Side-chain edits at a nanobody interface with a Pallidibacillus protein

The target is an iron-sulfur cluster biosynthesis family protein from Pallidibacillus, possibly a single domain of it. The site in question spans a strand and its adjoining loop, a short helix, and the loops nearby. The binder is a nanobody of 124 residues, numbered sequentially along the chain. All structures and binding outcomes described here are computer predictions rather than measurements.

Target sequence: MEIILREDAINQLSKISFKENEGIRIATEQEQSCSLFVDYTLIKDQQKDSDLKILANGISFLLSKSTKEILPERLYINFVNPTGYKLYTDEEILKANMQLKINM

Starting nanobody: QVQLQESGGGLVQTGGSLRLSCKASGRTDGIVYEAWSRQAPGKQREFVASIDVIEGSTYYSGSVKGRFTVSRDNAKETVYLQMNDLKPEDSAVYYCAALQVLKYGGSKRPVNYWGRGTQVTVSS

The predicted pose of the binder on its target:
């Protein structure tokens, strides 16, 4: 799996101070609604023992095994000022207007 | 293709218990989530409970938390919904659902499947 950061995303993420074993979690979960579909969140979080870790531009991305199964083999991340982060593929936008959440 | 078959529905008195089953069959590789939802006449379908097939985590709606338990037997490819302390407002058609990730030559595509549902009726 490959994560490709666009320039504006690199600039935004470089402003973040990470402690030891911290990174950006890409979380996937079933939406709690009548529709069964995948939703996405970005979370500054501590690495868990079960996490998979992907480095992109010196930034650690944290994934559960289920998240890795759901996500495409190539994932792009951009930042659109002022609306937020955007996750997309070569074929489609997965989610836009995302804020980075802090789990501290 | 995945087929989902619910069973275990029926009539039960208030305070009683039922266990629903949902067996997945067909090409079941790549199922990541399984869930239960329900729909009463004249109401919108609502989420009940779900299980992450890979991680084992479970999630519940507020209306059923503490009374219902979702679990999975991986060898049987069957998800269960144990329903305790049933109330008349739990009366509904209960649907099983699955999210499967399909792989095509390096591409991934999530697909949803739904069962036909099983009726649960709780009498007062």
């Amino acid at each position: 799996m490959e994560i490709i950061l666009r320039e504006d995303a690199i600039n935004q993420l470089s402003k973040i101070s990470f402690k030891e074993n911290e990174g950006i979690r890409i979380a996937t979960e079933q939406e709690q609604s009548c529709s069964l579909f995948v939703d996405y969140t970005l979370i500054k979080d501590q690495q868990k023992d079960s996490d998979l870790k992907i480095l992109a531009n010196g930034i650690s991305f944290l994934l559960s095994k289920s998240t890795k199964e759901i996500l495409p083999e190539r994932l792009y991340i951009n930042f659109v000022n002022p609306t937020g982060y955007k996750l997309y593929t070569d074929e489609e936008i997965l989610k836009a207007n995302m804020q980075l959440k802090i789990n501290m | 293709q995945v087929q989902l078959q619910e069973s275990g529905g029926g009539l039960v008195q208030t305070g009683g218990s039922l266990r629903l089953s949902c067996k997945a069959s067909g090409r079941t590789d790549g199922i990541v989530y399984e869930a239960w939802s329900r729909q009463a006449p004249g109401k919108q379908r609502e989420f009940v409970a779900s299980i992450d097939v890979i991680e084992g985590s479970t999630y519940y709606s507020g209306s059923v938390k503490g009374r219902f338990t979702v679990s999975r037997d991986n060898a049987k490819e069957t998800v269960y919904l144990q329903m305790n302390d049933l109330k008349p407002e739990d009366s509904a058609v209960y649907y099983c659902a699955a999210l499967q990730v399909l792989k095509y030559g390096g591409s991934k595509r999530p697909v949803n499947y739904w069962g036909r549902g099983t009726q649960v009726t709780v009498s007062s």

In the starting model, the nanobody's CDR1 lies against target residues T28 to Q30 and the helix, which CDR2 also meets around S66. CDR3 reaches from target L36 to E73, while framework residues cover target Q32 to C34. Each candidate is compared with the baseline, meaning the best design up to that point.

If R109K is introduced into CDR3, predicted binding stays about the same. Neither arginine nor lysine makes a lasting contact with the target here, and the positive charge is retained, so the exchange has little to act on. The baseline keeps R109.

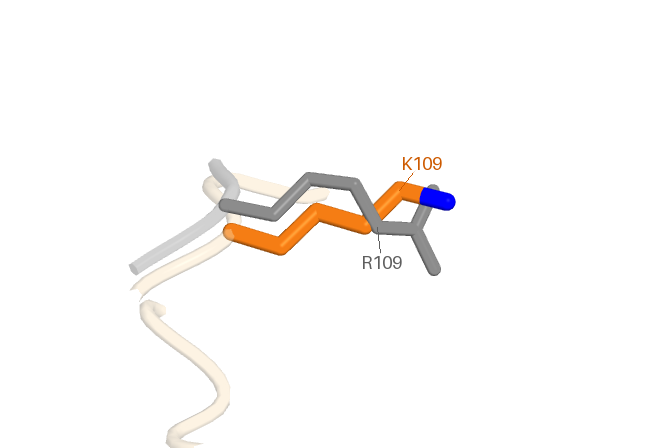
R109K, with no target residue near enough to draw; in the close-ups the old side chain is gray, the new one orange and target residues blue. Dashes in these pictures mark polar contacts in a single prediction; the text follows the consensus of the predictions, so the two can differ.

For the S50L candidate in CDR2, modelled binding is essentially unchanged. Serine only grazes target Q30, whereas leucine rests against it. Glutamine is a polar partner, which may be why the added hydrocarbon earns no advantage, and the edit is not kept.

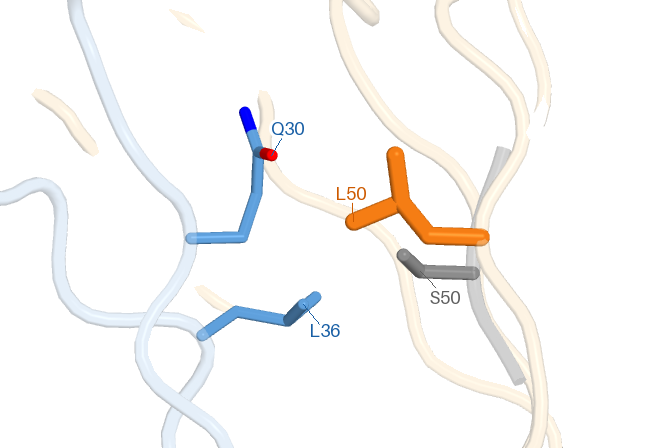
S50L beside target Q30 and L36.

Relative to the baseline, N112S in CDR3 gives an equivalent predicted binder. Asparagine lies against target L36, and the smaller serine instead forms a hydrogen bond to that residue's backbone. One modest interaction apparently substitutes for another, and N112 stays.

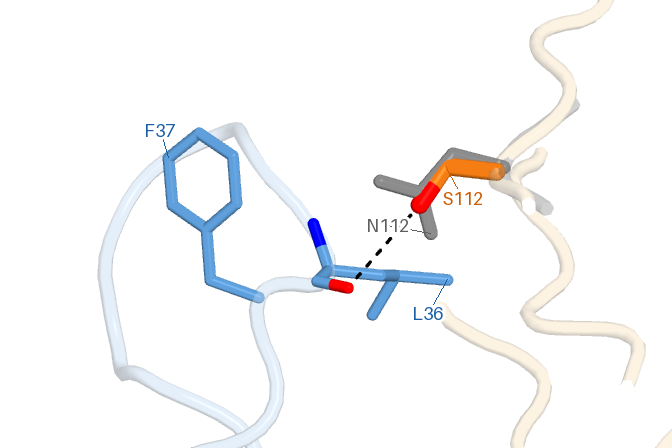
N112S beside target L36 and F37.

Following Y59Q in CDR2, the complex shows about the same computed binding. Tyrosine makes only glancing contact with target Q32, while glutamine hydrogen-bonds to both Q32 and the backbone of Q30. New hydrogen bonds need not be a net gain, since the same groups could otherwise bond to water. The tyrosine is retained.

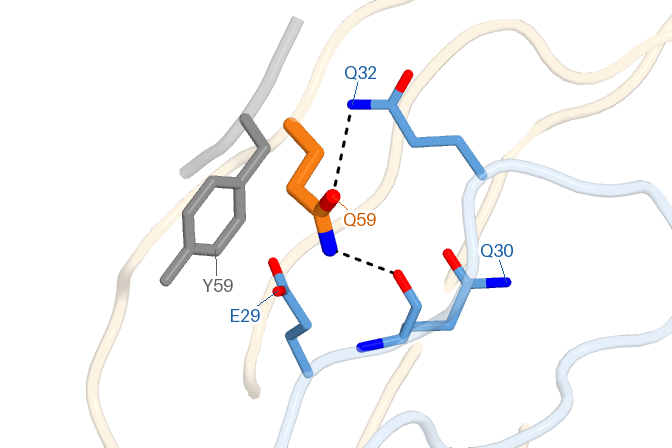
Y59Q with target E29, Q30 and Q32.

Computed against the baseline, K108R in CDR3 improves binding. The lysine lies against target E69, donates hydrogen bonds to the backbone of K68, E69 and L71, and forms a salt bridge with E73. Arginine takes a different position, lying along target L71 and P72 and pairing with E92. The nanobody's K103 meanwhile gives up its salt bridge to E69 and bonds to the backbone of K68 and E69, and its V32 loses contact with target S66.

A plausible reading is that the two basic residues now divide the work. The compact ammonium group of K103 serves the backbone carbonyls at the end of the helix, while the longer arginine reaches a separate acidic partner. K108R is carried forward.

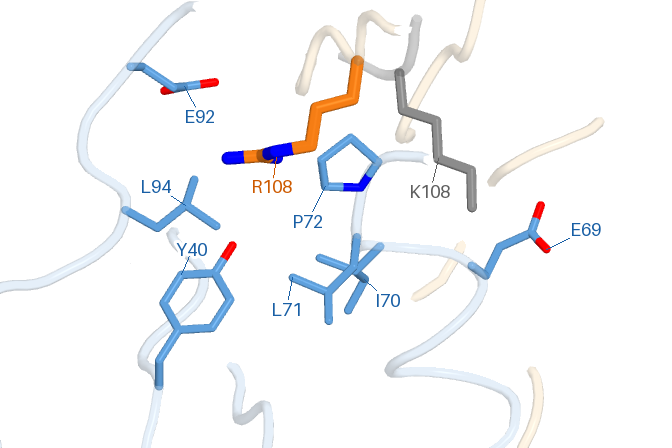
K108R among target Y40, E69, I70, L71, P72, E92 and L94.

The binder with I54V in CDR2 is predicted to match the new baseline. Valine sits on the same stretch of target helix as isoleucine, touching K65, S66 and E69, so the extra carbon seems dispensable. Elsewhere, the nanobody's E55 gains contacts with target S64 and S66 and its S107 with E91, while K103 loses its bond to the E69 backbone. I54 remains.

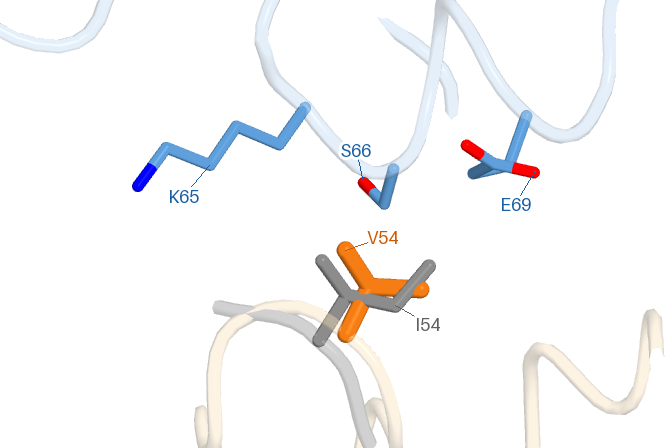
I54V against target K65, S66 and E69.

If K103L is made in CDR3, the target is expected to find the nanobody a far looser partner. The lysine lies against target E69 and hydrogen-bonds to the backbone of K68, E69 and L71, whereas leucine holds no stable contact. The nanobody also loses the salt bridge from R108 to target E92 and the contact of Y33 with E29. Carbonyls at the C-terminal end of a helix welcome hydrogen-bond donors and positive charge, and a leucine side chain offers neither, which probably explains the loss. The edit is dropped.

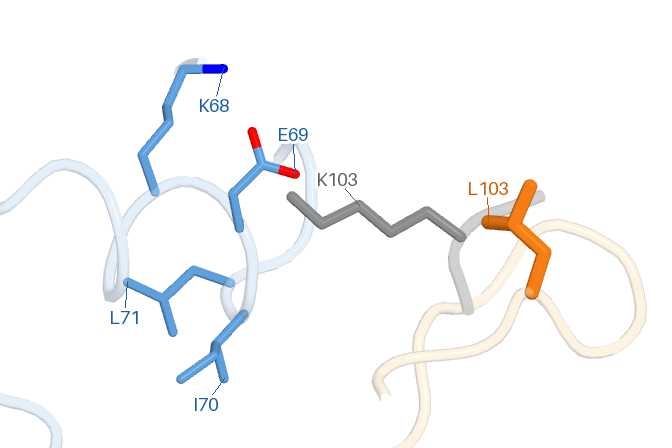
K103L near target K68, E69, I70 and L71.

For the K103Y candidate, predicted binding also deteriorates sharply. Tyrosine keeps none of the lysine's contacts, and the same interactions of the nanobody's R108 and Y33 disappear. R108 turns toward the target's K68 backbone and E73, but this does not make up the deficit. Although tyrosine can donate a hydrogen bond, it is neutral and rigid, so both substitutions point to a need for a flexible, positively charged donor. K103 is kept.

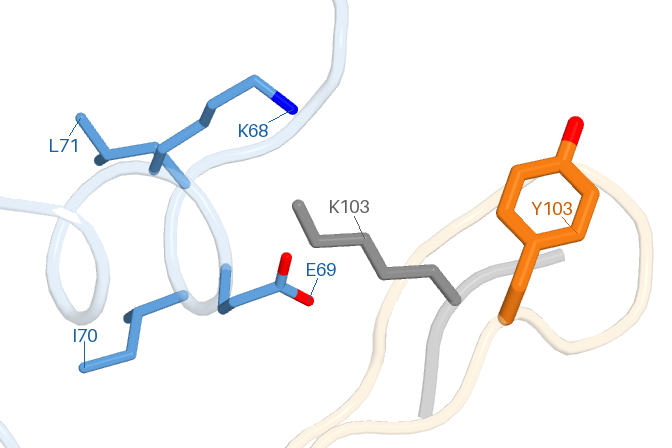
K103Y near target K68, E69, I70 and L71.

Relative to the baseline, S107K in CDR3 makes a binder of similar predicted strength. Serine hydrogen-bonds to target E91, and lysine replaces that bond with side-chain contact and a salt bridge. The glutamate already has a partner, and the charge pair may only repay the cost of desolvating and ordering a long side chain. The serine stays.

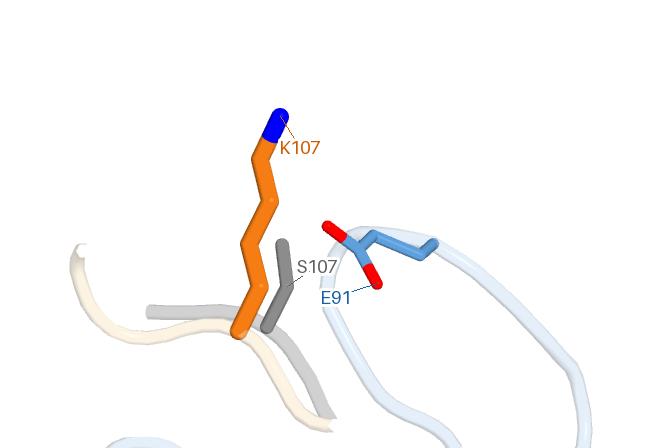
S107K with target E91.

Following N112F in CDR3, modelled binding is severely impaired. In the current baseline the asparagine only brushes target L36, and phenylalanine does settle against it. However, the nanobody loses hydrogen bonds in CDR2, from S50 to target Q30 and from E55 to the S66 backbone. Since serine is tolerated here, the likely problem is bulk, with the ring perhaps shifting how the whole nanobody sits. The edit is discarded.

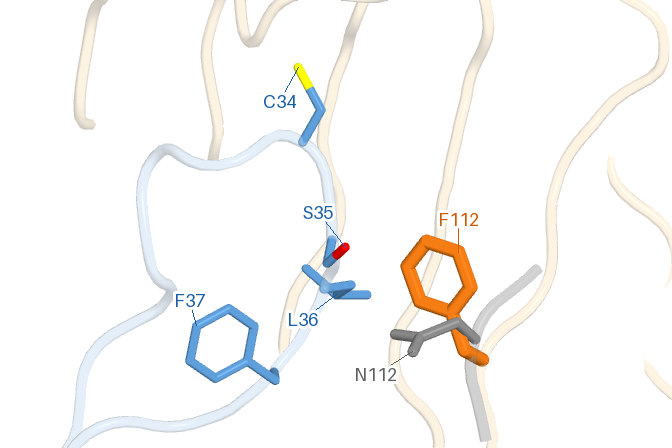
N112F beside target C34, S35, L36 and F37.

Computed against the baseline, Y33E in CDR1 is strongly unfavorable for binding. Tyrosine hydrogen-bonds to target T28, including its backbone, and lies against E29, Q30 and I70, linking the strand to the helix. With glutamate, the complex cannot be placed with any confidence, so no new contacts can be assigned. Removing the ring and bringing a negative charge near E29 and the nonpolar I70 could each contribute. Y33 is retained.

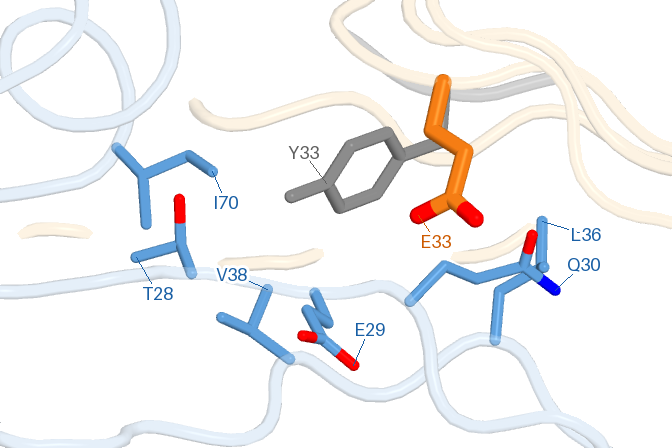
Y33E, laid onto the earlier design's pose, with target T28, E29, Q30, L36, V38 and I70.

The binder with P110L in CDR3 is predicted to outbind the baseline. Proline has no persistent contact with the target, whereas leucine reaches the nonpolar V38. New hydrogen bonds also appear along the loop, joining the nanobody's G106, R108 and N112 to the target backbone at E73, I70 and S35, respectively. The gain may come from the hydrophobic contact, from releasing proline's constraint on the loop, or from both. P110L joins K108R in the baseline.

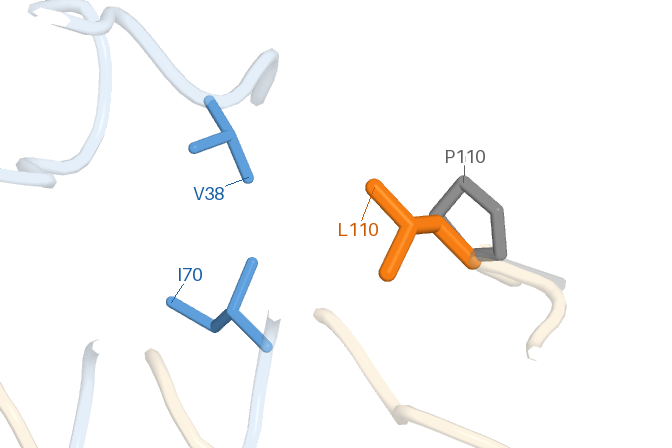
P110L with target V38 and I70.

If V32G is introduced into CDR1, the expected result is a much weaker complex. Valine rests on target E69 and I70, and glycine has no side chain with which to do so. The nanobody's Y33, S50 and Y59 also lose contacts with target E29, Q30 and Q32, respectively, although its W114 gains one with L36. Valine may therefore both cover the helix and steady the neighboring Y33, a job for which the flexible glycine is poorly suited. V32 stays.

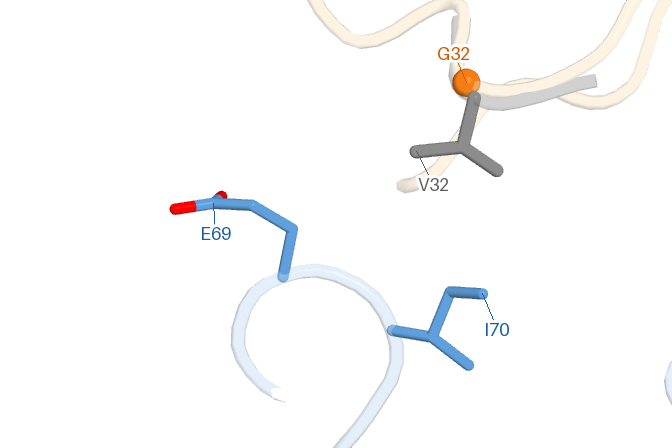
V32G beside target E69 and I70.

For the R108K candidate, which restores the original lysine in CDR3, computed binding declines. In this baseline, arginine hydrogen-bonds to target Y40 and the I70 backbone, lies against I70 and P72, and pairs with E92. Lysine returns to the backbone of K68, E69 and L71 and to E73, while the nanobody's K103 loses its bond to K68 and regains the E69 salt bridge. The nanobody's L110 picks up target I70, but V32 and Y59 lose E69 and Q32. The reversal supports the idea that two lysines compete for one site, and R108 is kept.

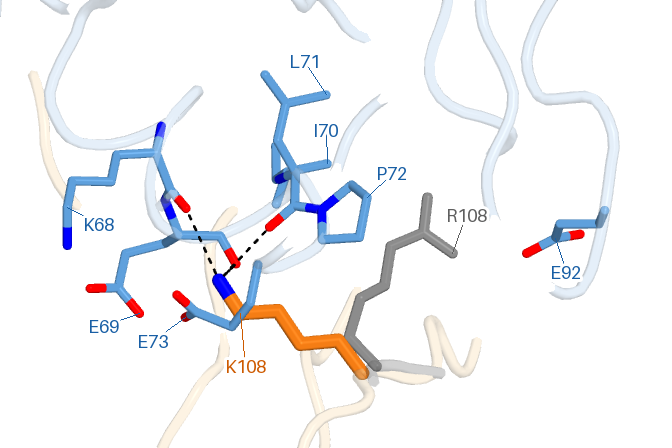
R108K among target K68, E69, I70, L71, P72, E73 and E92.

Relative to the baseline, I54Q in CDR2 yields a poorer predicted binder. Isoleucine spans target K65, S66 and E69, but glutamine touches only S66. Taken with the tolerance of valine, this suggests that a branched nonpolar group suits the helix surface, where it can lie against the hydrocarbon portions of charged side chains. The isoleucine remains.

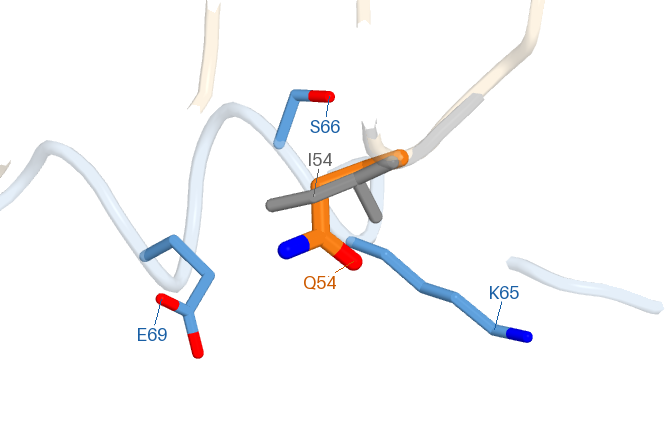
I54Q against target K65, S66 and E69.

Following G106D in CDR3, the complex shows little change in predicted binding. Aspartate preserves glycine's backbone hydrogen bond to target E73, adds contact with E73 and R74, and forms a salt bridge with R74, while the nanobody's Y59 loses Q32. Attraction to the arginine may be offset by the nearby glutamate, though the contacts alone do not settle this. The edit is not adopted.

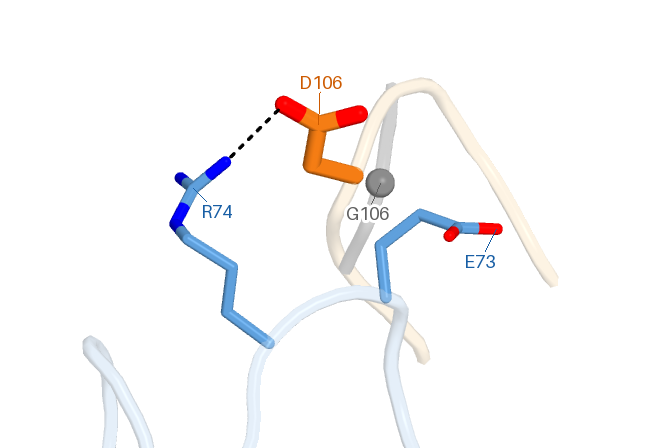
G106D with target E73 and R74.

The best design overall carries K108R and P110L. It has a confidently modelled interface and is predicted to bind far better than the starting nanobody.

Final nanobody: QVQLQESGGGLVQTGGSLRLSCKASGRTDGIVYEAWSRQAPGKQREFVASIDVIEGSTYYSGSVKGRFTVSRDNAKETVYLQMNDLKPEDSAVYYCAALQVLKYGGSRRLVNYWGRGTQVTVSS

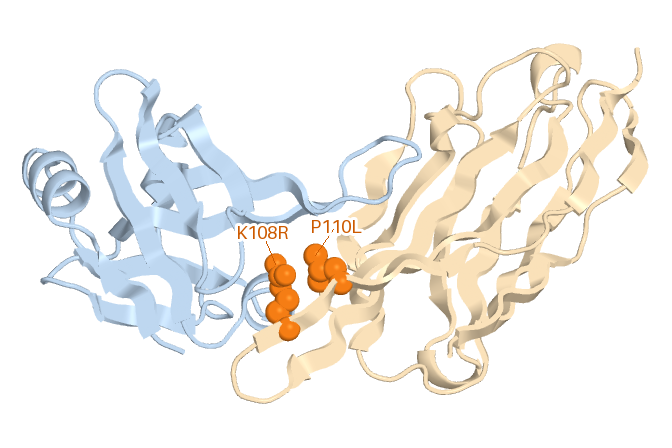
The whole final complex, with the target in pale blue, the nanobody in pale orange and the side chains that differ from the start as orange spheres.

Against this target, the predictions favor a binder that covers the helix with nonpolar side chains and meets its end with well-placed positive charge. On the nanobody, that means lysine at 103 for the backbone of target K68, E69 and L71, and arginine at 108 to reach Y40 and E92. It also means tyrosine at 33 between target T28 and I70, valine at 32 over E69 and I70, isoleucine or valine at 54 along the helix, and leucine at 110 against V38.

The predictions disfavor neutral replacements for K103, a competing lysine at 108, an acid at 33, glycine at 32 and a polar amide at 54. Position 112 does best with a small polar residue rather than an aromatic ring. Nanobody positions 50, 59, 106, 107 and 109 accept the substitutions tried, but added contacts there, even salt bridges, bring no predicted gain.